The target is the phage tail assembly chaperone protein (E, 41 or 14) from Pseudomonadota, and the binder is a nanobody whose residues are numbered sequentially along the chain shown.

Target sequence: MTMTIKLREPVQINGATVGVLHLRRPKVRDLEAIDKVAGETAKTVALIANLAEWTPDQVRELDAADFAAASKAVAEMLGNG

Starting nanobody: DVQLQASGGGSVQAGGSLRLSCVASQNLSSLILYGWYRQVPGSQRERVALIFSFAPIYAGSVEGRFTISRDNAKNSIYLQMNNLKPEDSAVYYCRAQGIRVYWGQGTQVTVSS

Every structure and every outcome below is computed, not measured: complexes are modelled, then judged at the interface between the two proteins.

## Round 1: I99S

The first mutation is in CDR3, where I99S exchanges a greasy, branched side chain for a small polar one. The starting complex has no reliably predicted arrangement, so the contacts of I99 cannot be stated.

Under I99S, the interface with the target is predicted to become neither stronger nor weaker, and the starting design stays the best so far. The variant's placement is just as uncertain, so there are no contacts from which to explain the result.

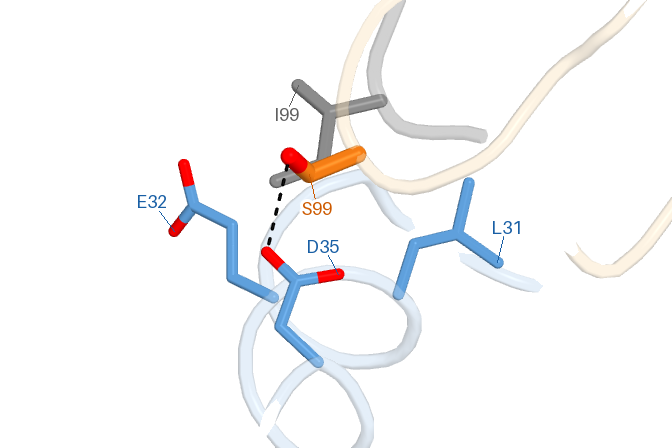
Close-up of I99S, with the old side chain in gray, the new one in orange and target residues L31, E32 and D35 in blue. Only one of the repeated predictions is pictured each time, with dashes for its possible hydrogen bonds; the description keeps to bonds found in a majority of the models.

## Round 2: F52L

F52 lies in CDR2. The mutation F52L keeps the position hydrophobic but replaces a flat aromatic ring with a smaller, flexible side chain. What F52 touches is unknown, because the complex still lacks a dependable model.

With F52L in place, predicted binding rises, and L52 is carried forward. The binder now has a readable position on the target, with L52 against target residues T44, S71, V74 and A75. A plausible reason is that leucine suits this largely small-residue surface better than a bulky ring does.

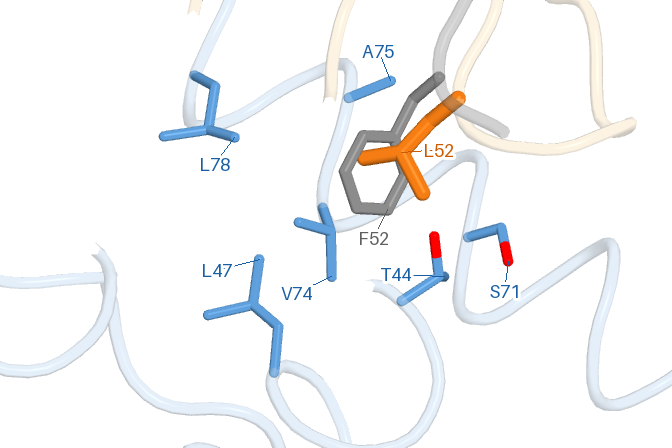
Close-up of F52L beside target residues T44, L47, S71, V74, A75 and L78.

## Round 3: L52Y

The same CDR2 position changes again. L52 nestles against the target's T44, S71, V74 and A75, and L52Y puts an aromatic ring there once more, this time with a hydroxyl group.

For the L52Y variant, predicted affinity for the target relative to the best design so far falls, and L52 stays. The modelled arrangement is no longer trustworthy, so no contacts can be given for Y52. Like F52 before it, tyrosine may simply be too large for this spot.

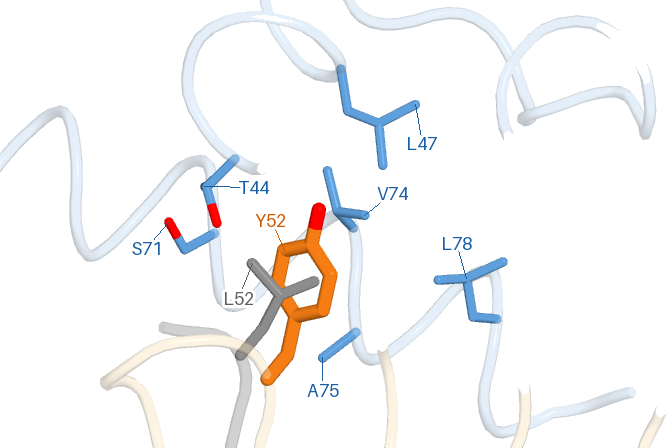
Close-up of L52Y beside target residues T44, L47, S71, V74, A75 and L78.

## Round 4: G98D

Attention moves to CDR3, where G98 makes only slight contact with the target's L31. G98D gives this bare position a negatively charged side chain.

The G98D variant looks, in the prediction, like a worse binder than the best design so far, and G98 is kept. D98 has the same faint contact with L31 that glycine had. Elsewhere, binder residue I32 no longer rests on the target's K43, and L52 loses its contact with A75. The losses fit the weaker prediction, but the contacts don't show how a change at 98 would cause them.

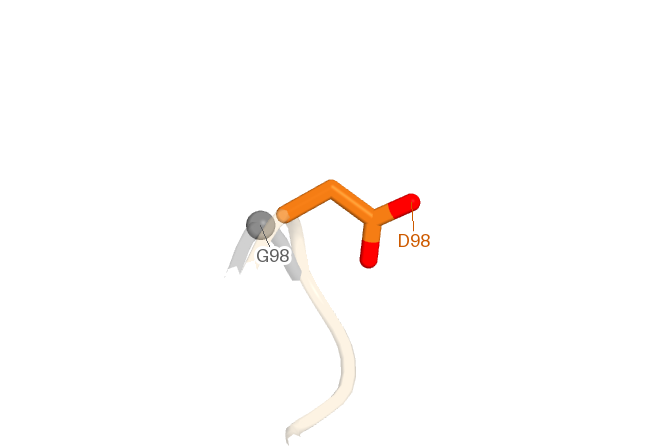
Close-up of G98D, where no target residue is close enough to be drawn.

## Round 5: S53A + I99S

Two mutations arrive together. In CDR2, S53 hydrogen-bonds to the target's T41 and sits against T44; S53A removes its hydroxyl. In CDR3, I99 lies against the target's L31 and E32; I99S is the change already tried in the first round, now on a different background.

For this binder, S53A + I99S is predicted to help binding, and both are carried forward. A53 keeps its contact with T44, and its backbone hydrogen-bonds to the target's E40. S99 keeps L31 and E32 and adds a hydrogen bond to D35. That new polar partner is a likely contributor, though the pair is not separated here.

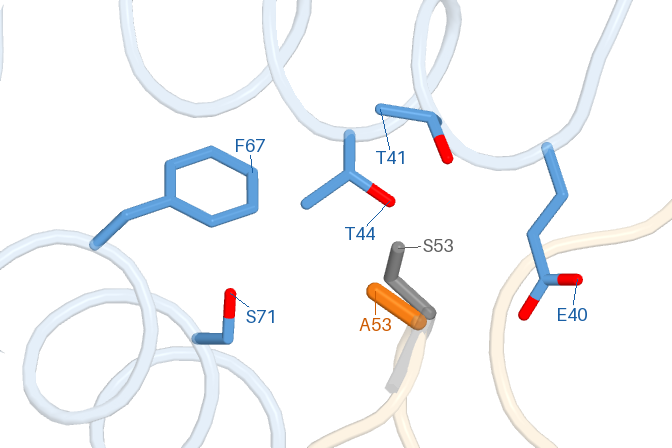
Close-up of S53A beside target residues E40, T41, T44, F67 and S71.

## Round 6: G98D

G98D returns, now on the design carrying A53 and S99. As before, G98 only grazes the target's L31, and the mutation introduces a negative charge in CDR3.

Under G98D, the interface with the target is predicted to become weaker, and glycine remains. This time D98 comes close to the target's D35, which is also acidic. Repulsion between the two negative charges is a reasonable explanation.

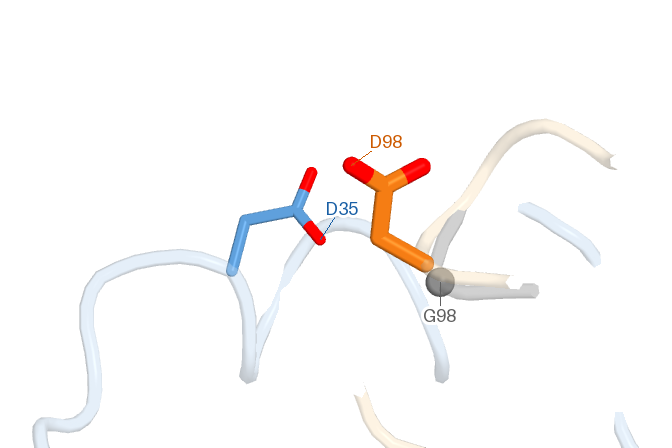
Close-up of G98D beside target residue D35.

## Round 7: L33D

L33, in CDR1, is a hydrophobic residue resting on the target's A75 and L78. L33D replaces it with a shorter, charged side chain.

With L33D in place, predicted binding falls sharply, so L33 stays. No dependable arrangement remains from which to read the contacts of D33. The likely cause is the charge itself, which is costly to bury against nonpolar partners such as alanine and leucine.

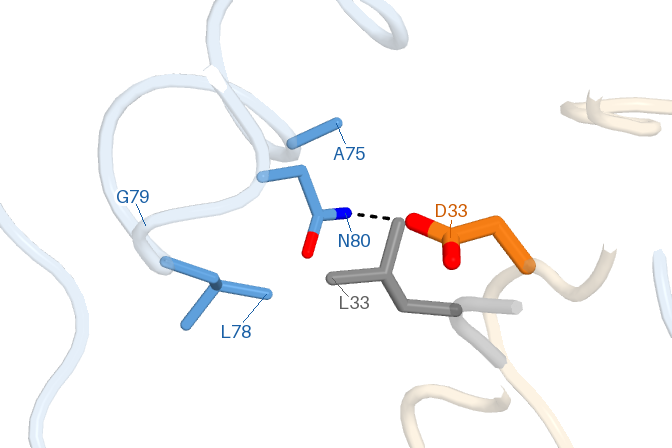
Close-up of L33D beside target residues A75, L78, G79 and N80.

## Round 8: L31D + G98L

This round pairs two loops. The binder's own L31, in CDR1, lightly touches the target's E40 and K43, and L31D makes it acidic. In CDR3, G98 brushes the target's L31, and G98L gives it a sizeable hydrophobic side chain.

For the L31D + G98L variant, predicted affinity for the target relative to the best design so far falls a long way, and neither mutation is kept. The predicted complex is too uncertain to give contacts for either new residue. An acidic group near E40 could be unfavorable, but the pair cannot be untangled.

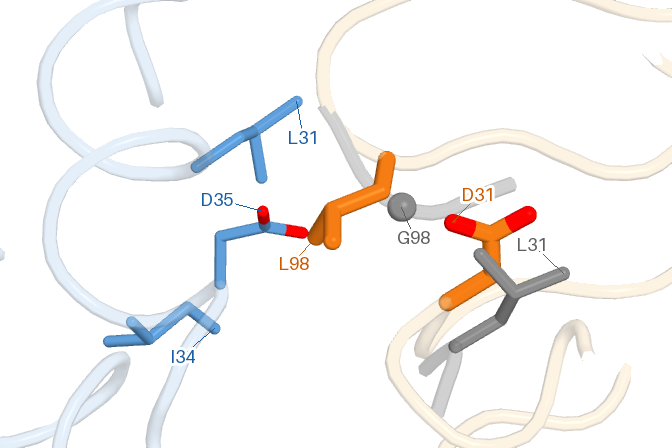
Close-up of G98L and L31D beside target residues L31, I34 and D35.

## Round 9: G98E

Position 98 is changed alone again. G98 still has only its marginal contact with the target's L31, and G98E adds a negative charge on a longer side chain than aspartate's.

The G98E variant looks, in the prediction, like a much worse binder than the best design so far, and G98 stays. E98 ends up near the target's D35, placing two like charges close together. As with G98D, repulsion is the simplest inference.

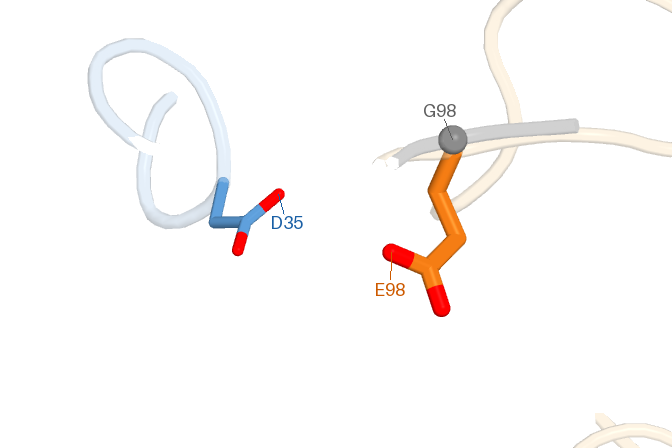
Close-up of G98E beside target residue D35.

## Round 10: L33V + L52V + F54Y + G98N

Four mutations come at once. L33 rests on the target's A75 and L78; L52 covers T44, S71, V74 and A75; F54, in CDR2, lies on F67; G98 barely meets L31. L33V and L52V shorten two hydrophobic side chains, F54Y adds a hydroxyl, and G98N adds a polar side chain.

For this binder, the four mutations together are predicted to hinder binding severely, and none is carried forward. None of the new residues has contacts that can be read with confidence. Trimming two leucines probably costs hydrophobic contact, but no single change can be blamed.

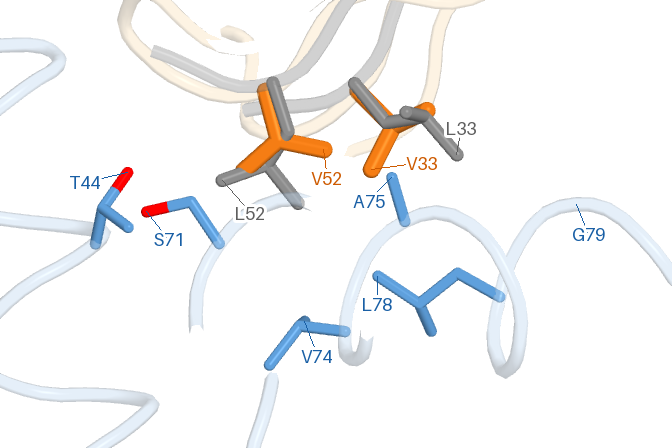
Close-up of L52V and L33V beside target residues T44, S71, V74, A75, L78 and G79.

## Round 11: S30G + A53L

S30, in CDR1, just reaches the target's K43, and S30G strips away its side chain. A53, in CDR2, sits against T44 while its backbone hydrogen-bonds to E40; A53L makes the side chain much larger.

Under S30G + A53L, the interface with the target is predicted to become weaker, and both original residues stay. Yet L53 reaches more of the target, touching E40, T41, T44 and F67, and the binder's Y34 gains a hydrogen bond to E40. Against that, the backbone bond from position 53 is gone, I32 trades L47 for I34, and A55 leaves A68. Larger side chains can disturb their neighbors, but the contacts don't settle the matter.

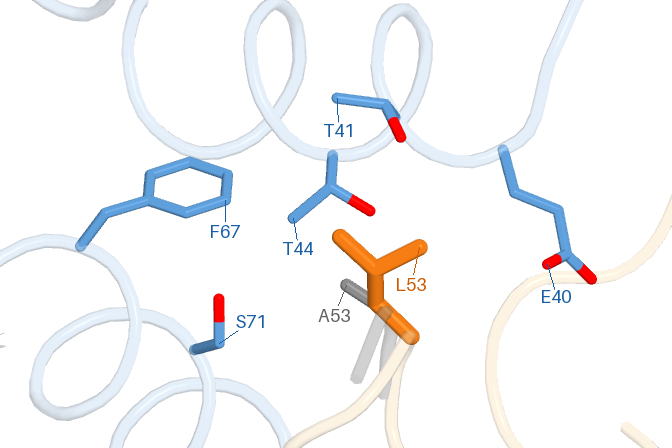
Close-up of A53L beside target residues E40, T41, T44, F67 and S71.

## Round 12: L52K + S99D

L52 again occupies its place over the target's T44, S71, V74 and A75, and L52K gives it a positive charge. In CDR3, S99 touches L31 and E32 and hydrogen-bonds to D35; S99D makes it negative.

With L52K + S99D in place, predicted binding drops heavily, and the best design so far is unchanged. The model offers no firm contacts for K52 or D99. Both changes look unfavorable on paper, one setting a charge on a mostly nonpolar patch and the other an acid beside acids, but their shares are unknown.

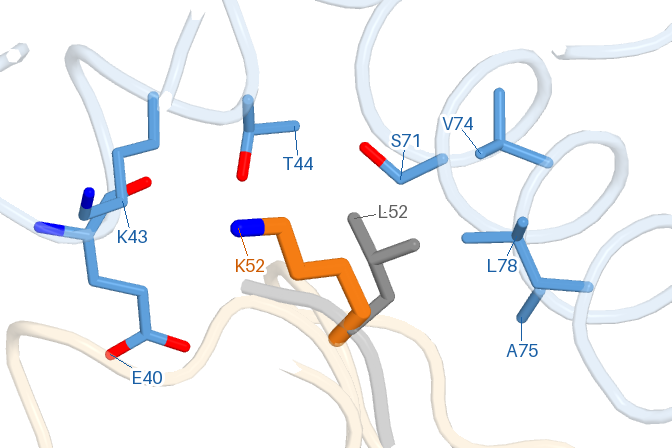
Close-up of L52K, the variant laid onto the earlier design's pose, beside target residues E40, K43, T44, S71, V74, A75 and L78.

## Round 13: I32R + R95F

I32, in CDR1, lies against the target's K43 and L47, and I32R makes it long and positively charged. R95, at the start of CDR3, has slight contact with L78 and G79; R95F replaces its charge with an aromatic ring.

For the I32R + R95F variant, predicted affinity for the target relative to the best design so far falls steeply, and neither mutation is kept. No contacts can be assigned to R32 or F95. An arginine facing K43 would set positive against positive, a likely but unisolated part of the loss.

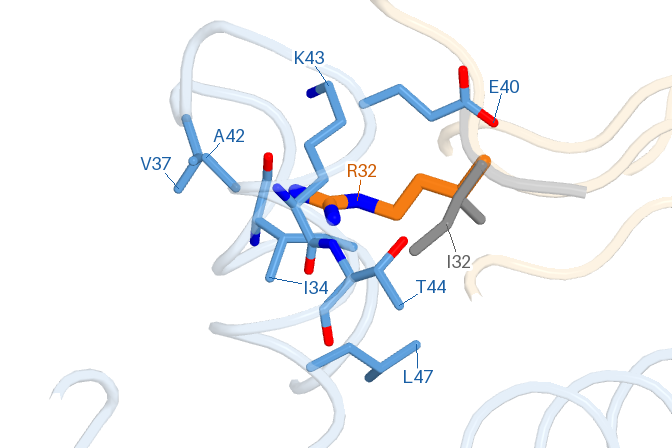
Close-up of I32R, the variant laid onto the earlier design's pose, beside target residues I34, V37, E40, A42, K43, T44 and L47.

## Round 14: Y34K

Y34, in CDR1, makes only passing contact with the target's E40. Y34K replaces the aromatic ring with a flexible, positively charged side chain.

The Y34K variant looks, in the prediction, like a far better binder than the best design so far, and K34 is carried forward. K34 forms a salt bridge with E40, and the binder's framework residue N72 gains a hydrogen bond to the same glutamate. Pairing opposite charges is the probable source of the gain.

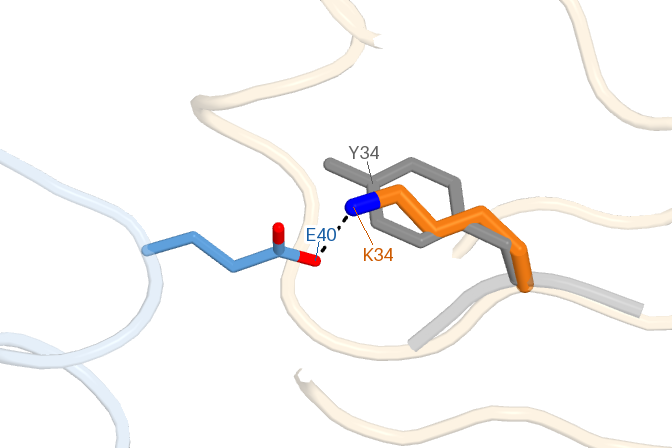
Close-up of Y34K beside target residue E40.

## Round 15: L33S

L33 is tested alone again, still resting on the target's A75 and L78. L33S makes the position small and polar, without a charge.

For this binder, L33S is predicted to hinder binding badly, and L33 remains. S33 keeps just a trace of contact with L78. The rest of the binder partly compensates: R47 hydrogen-bonds to the backbone of E76 and touches G79, and L50 meets A75, while A55 loses A68. These gains do not rescue the prediction, probably because serine cannot replace leucine's hydrophobic contact.

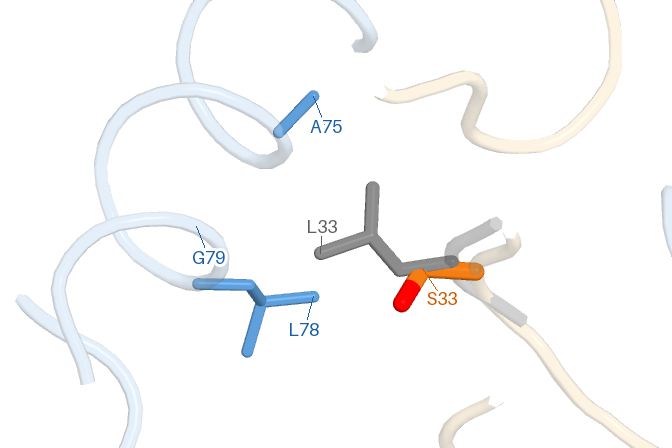
Close-up of L33S beside target residues A75, L78 and G79.

## Round 16: F54P + P56L + I57V + G98D

Three CDR2 mutations join one in CDR3. F54 lies on the target's F67 and A68, P56 barely reaches K72, and I57 contacts K72, A75 and E76. G98 has its usual faint touch on L31. F54P swaps a ring for a compact, rigid residue, P56L adds a flexible hydrophobic side chain, I57V trims one, and G98D brings back the acid.

Under these four mutations, the interface with the target is predicted to become stronger, and all four are carried forward. P54 keeps F67 and A68, and V57 keeps K72 and E76 but not A75. L56 has no lasting contact, and D98 again sits near D35. R95 gains a hydrogen bond to the backbone of L78, and the backbone of A53 now bonds to T44, while R47 gives up its salt bridge with E76. With gains and losses mixed, the improvement belongs to the set; nothing shows that D98 itself helps.

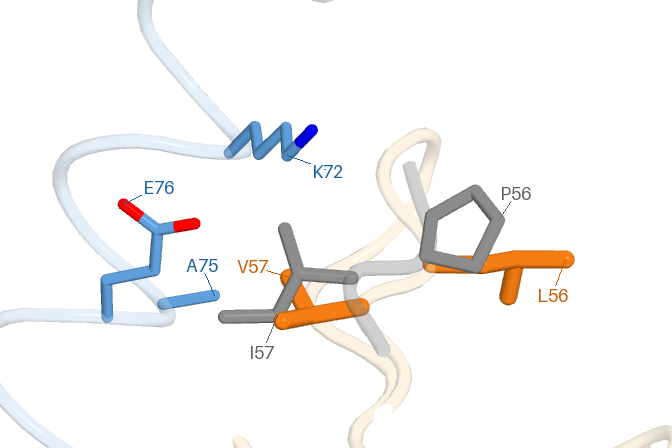
Close-up of I57V and P56L beside target residues K72, A75 and E76.

## Round 17: L52M + P54A

Two CDR2 positions change. L52 still covers the target's T44, S71, V74 and A75, and L52M offers a longer, unbranched hydrophobic side chain. P54 rests on F67 and A68, and P54A cuts it down to a methyl group.

With L52M + P54A in place, predicted binding falls, and L52 and P54 stay. M52 holds on to T44, V74 and A75 but loses S71, while A54 has no lasting contact at all. A53 also loses its contact with E40 and its backbone bond to T44, and R95 loses the backbone of L78. Reduced hydrophobic contact is a fair inference, with the two changes unseparated.

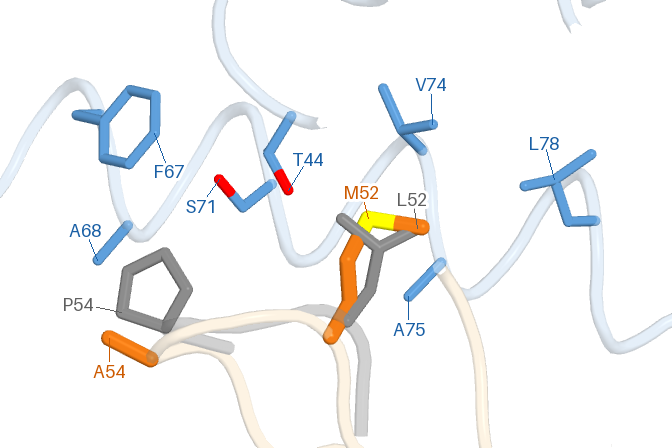
Close-up of L52M and P54A beside target residues T44, F67, A68, S71, V74, A75 and L78.

## Round 18: L50W + L52N + A53N + S99M

L50, in CDR2, sits on the target's A75, close to where L52 meets T44, S71, V74 and A75. A53 touches E40 and bonds to T44 through its backbone; S99 contacts L31 and E32 and hydrogen-bonds to D35. L50W adds a large ring, L52N and A53N add polar amides, and S99M replaces a small polar group with a long, greasy one.

For this four-mutation variant, predicted affinity for the target relative to the best design so far falls drastically, and none is kept. No new contacts can be trusted. A polar N52 on the hydrophobic patch may contribute, but so may any of the others.

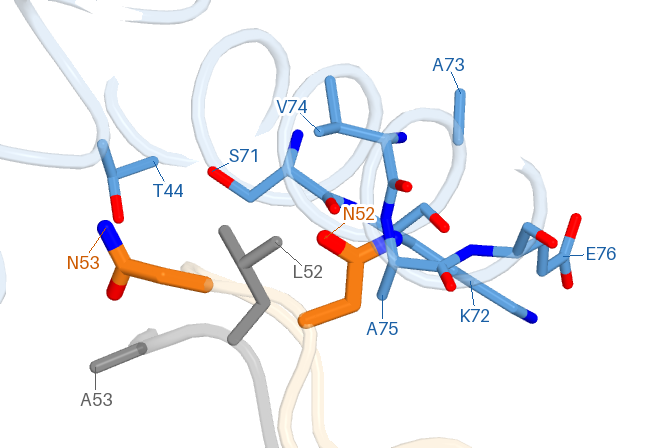
Close-up of L52N and A53N, the variant laid onto the earlier design's pose, beside target residues T44, S71, K72, A73, V74, A75 and E76.

## Round 19: R100G

R100, in CDR3, has no lasting contact with the target. R100G removes its long, positively charged side chain entirely.

The R100G variant looks, in the prediction, like neither a better nor a worse binder than the best design so far, and R100 stays. G100 makes no lasting contact either, although the binder's S29 now touches the target's E40. A side chain that meets nothing has little to lose, which fits the level result.

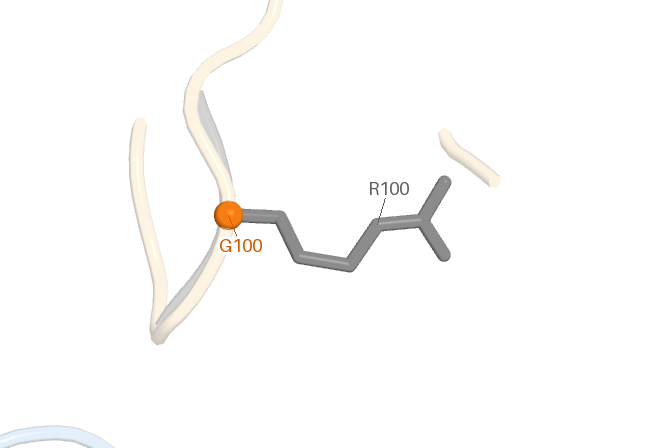
Close-up of R100G, where no target residue is close enough to be drawn.

## The best design overall

The best design is the one reached in round 16. It differs from the start by Y34K, F52L, S53A, F54P, P56L, I57V, G98D and I99S, and it is predicted to bind far better than the starting nanobody.

Final nanobody: DVQLQASGGGSVQAGGSLRLSCVASQNLSSLILKGWYRQVPGSQRERVALILAPALVYAGSVEGRFTISRDNAKNSIYLQMNNLKPEDSAVYYCRAQDSRVYWGQGTQVTVSS

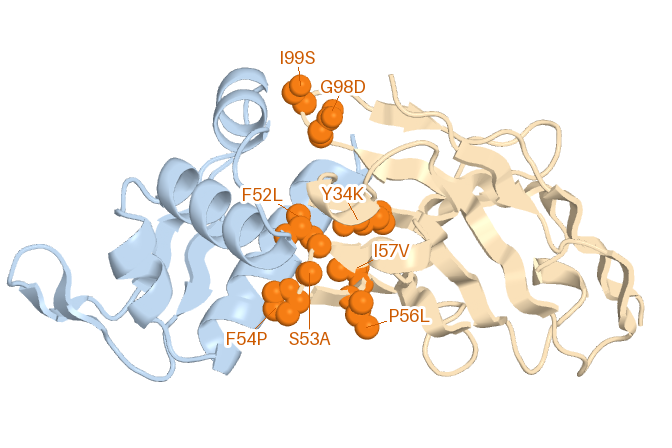
The whole final complex, with the target in pale blue, the binder in pale orange, and the side chains that differ from the start as orange spheres.

## What this target wants from a binder

The predictions favor a hydrophobic core flanked by well-placed polar contacts. At the core, binder residues L33, L50 and L52 cover the target's A75, with L33 also reaching L78 and L52 reaching T44, S71 and V74. Position 33 needs a hydrophobic side chain: aspartate and serine, each tried alone, are both strongly unfavorable. Position 52 favors leucine. It improves on phenylalanine, and tyrosine is worse; valine, lysine, methionine and asparagine all appear in weaker variants, though always alongside other changes.

Next to this core, the target's E40 wants a positive charge. K34 gives the clearest single gain, and the final model adds R70's salt bridge and N72's hydrogen bond to the same residue. On the other side, D35 is met by S99 through hydrogen bonds, so a small polar residue suits position 99, although serine alone made no difference on the starting design.

Around the edge, A53 and P54 are compact residues that fit against E40 and F67 with A68, while I32 supplies hydrophobic contact with I34, K43 and L47. R95 is worth keeping for its hydrogen bonds to the backbone of L78 and G79. Support for these choices is softer, since their alternatives were tested only in combination.

What to avoid is charge on the hydrophobic core and added acid near D35. Position 98 calls for caution: aspartate alone is unfavorable twice and glutamate strongly so, yet D98 is present in the best design as part of a helpful set. Returning it to glycine there is an open question. Position 100, by contrast, appears free to vary, at least to glycine.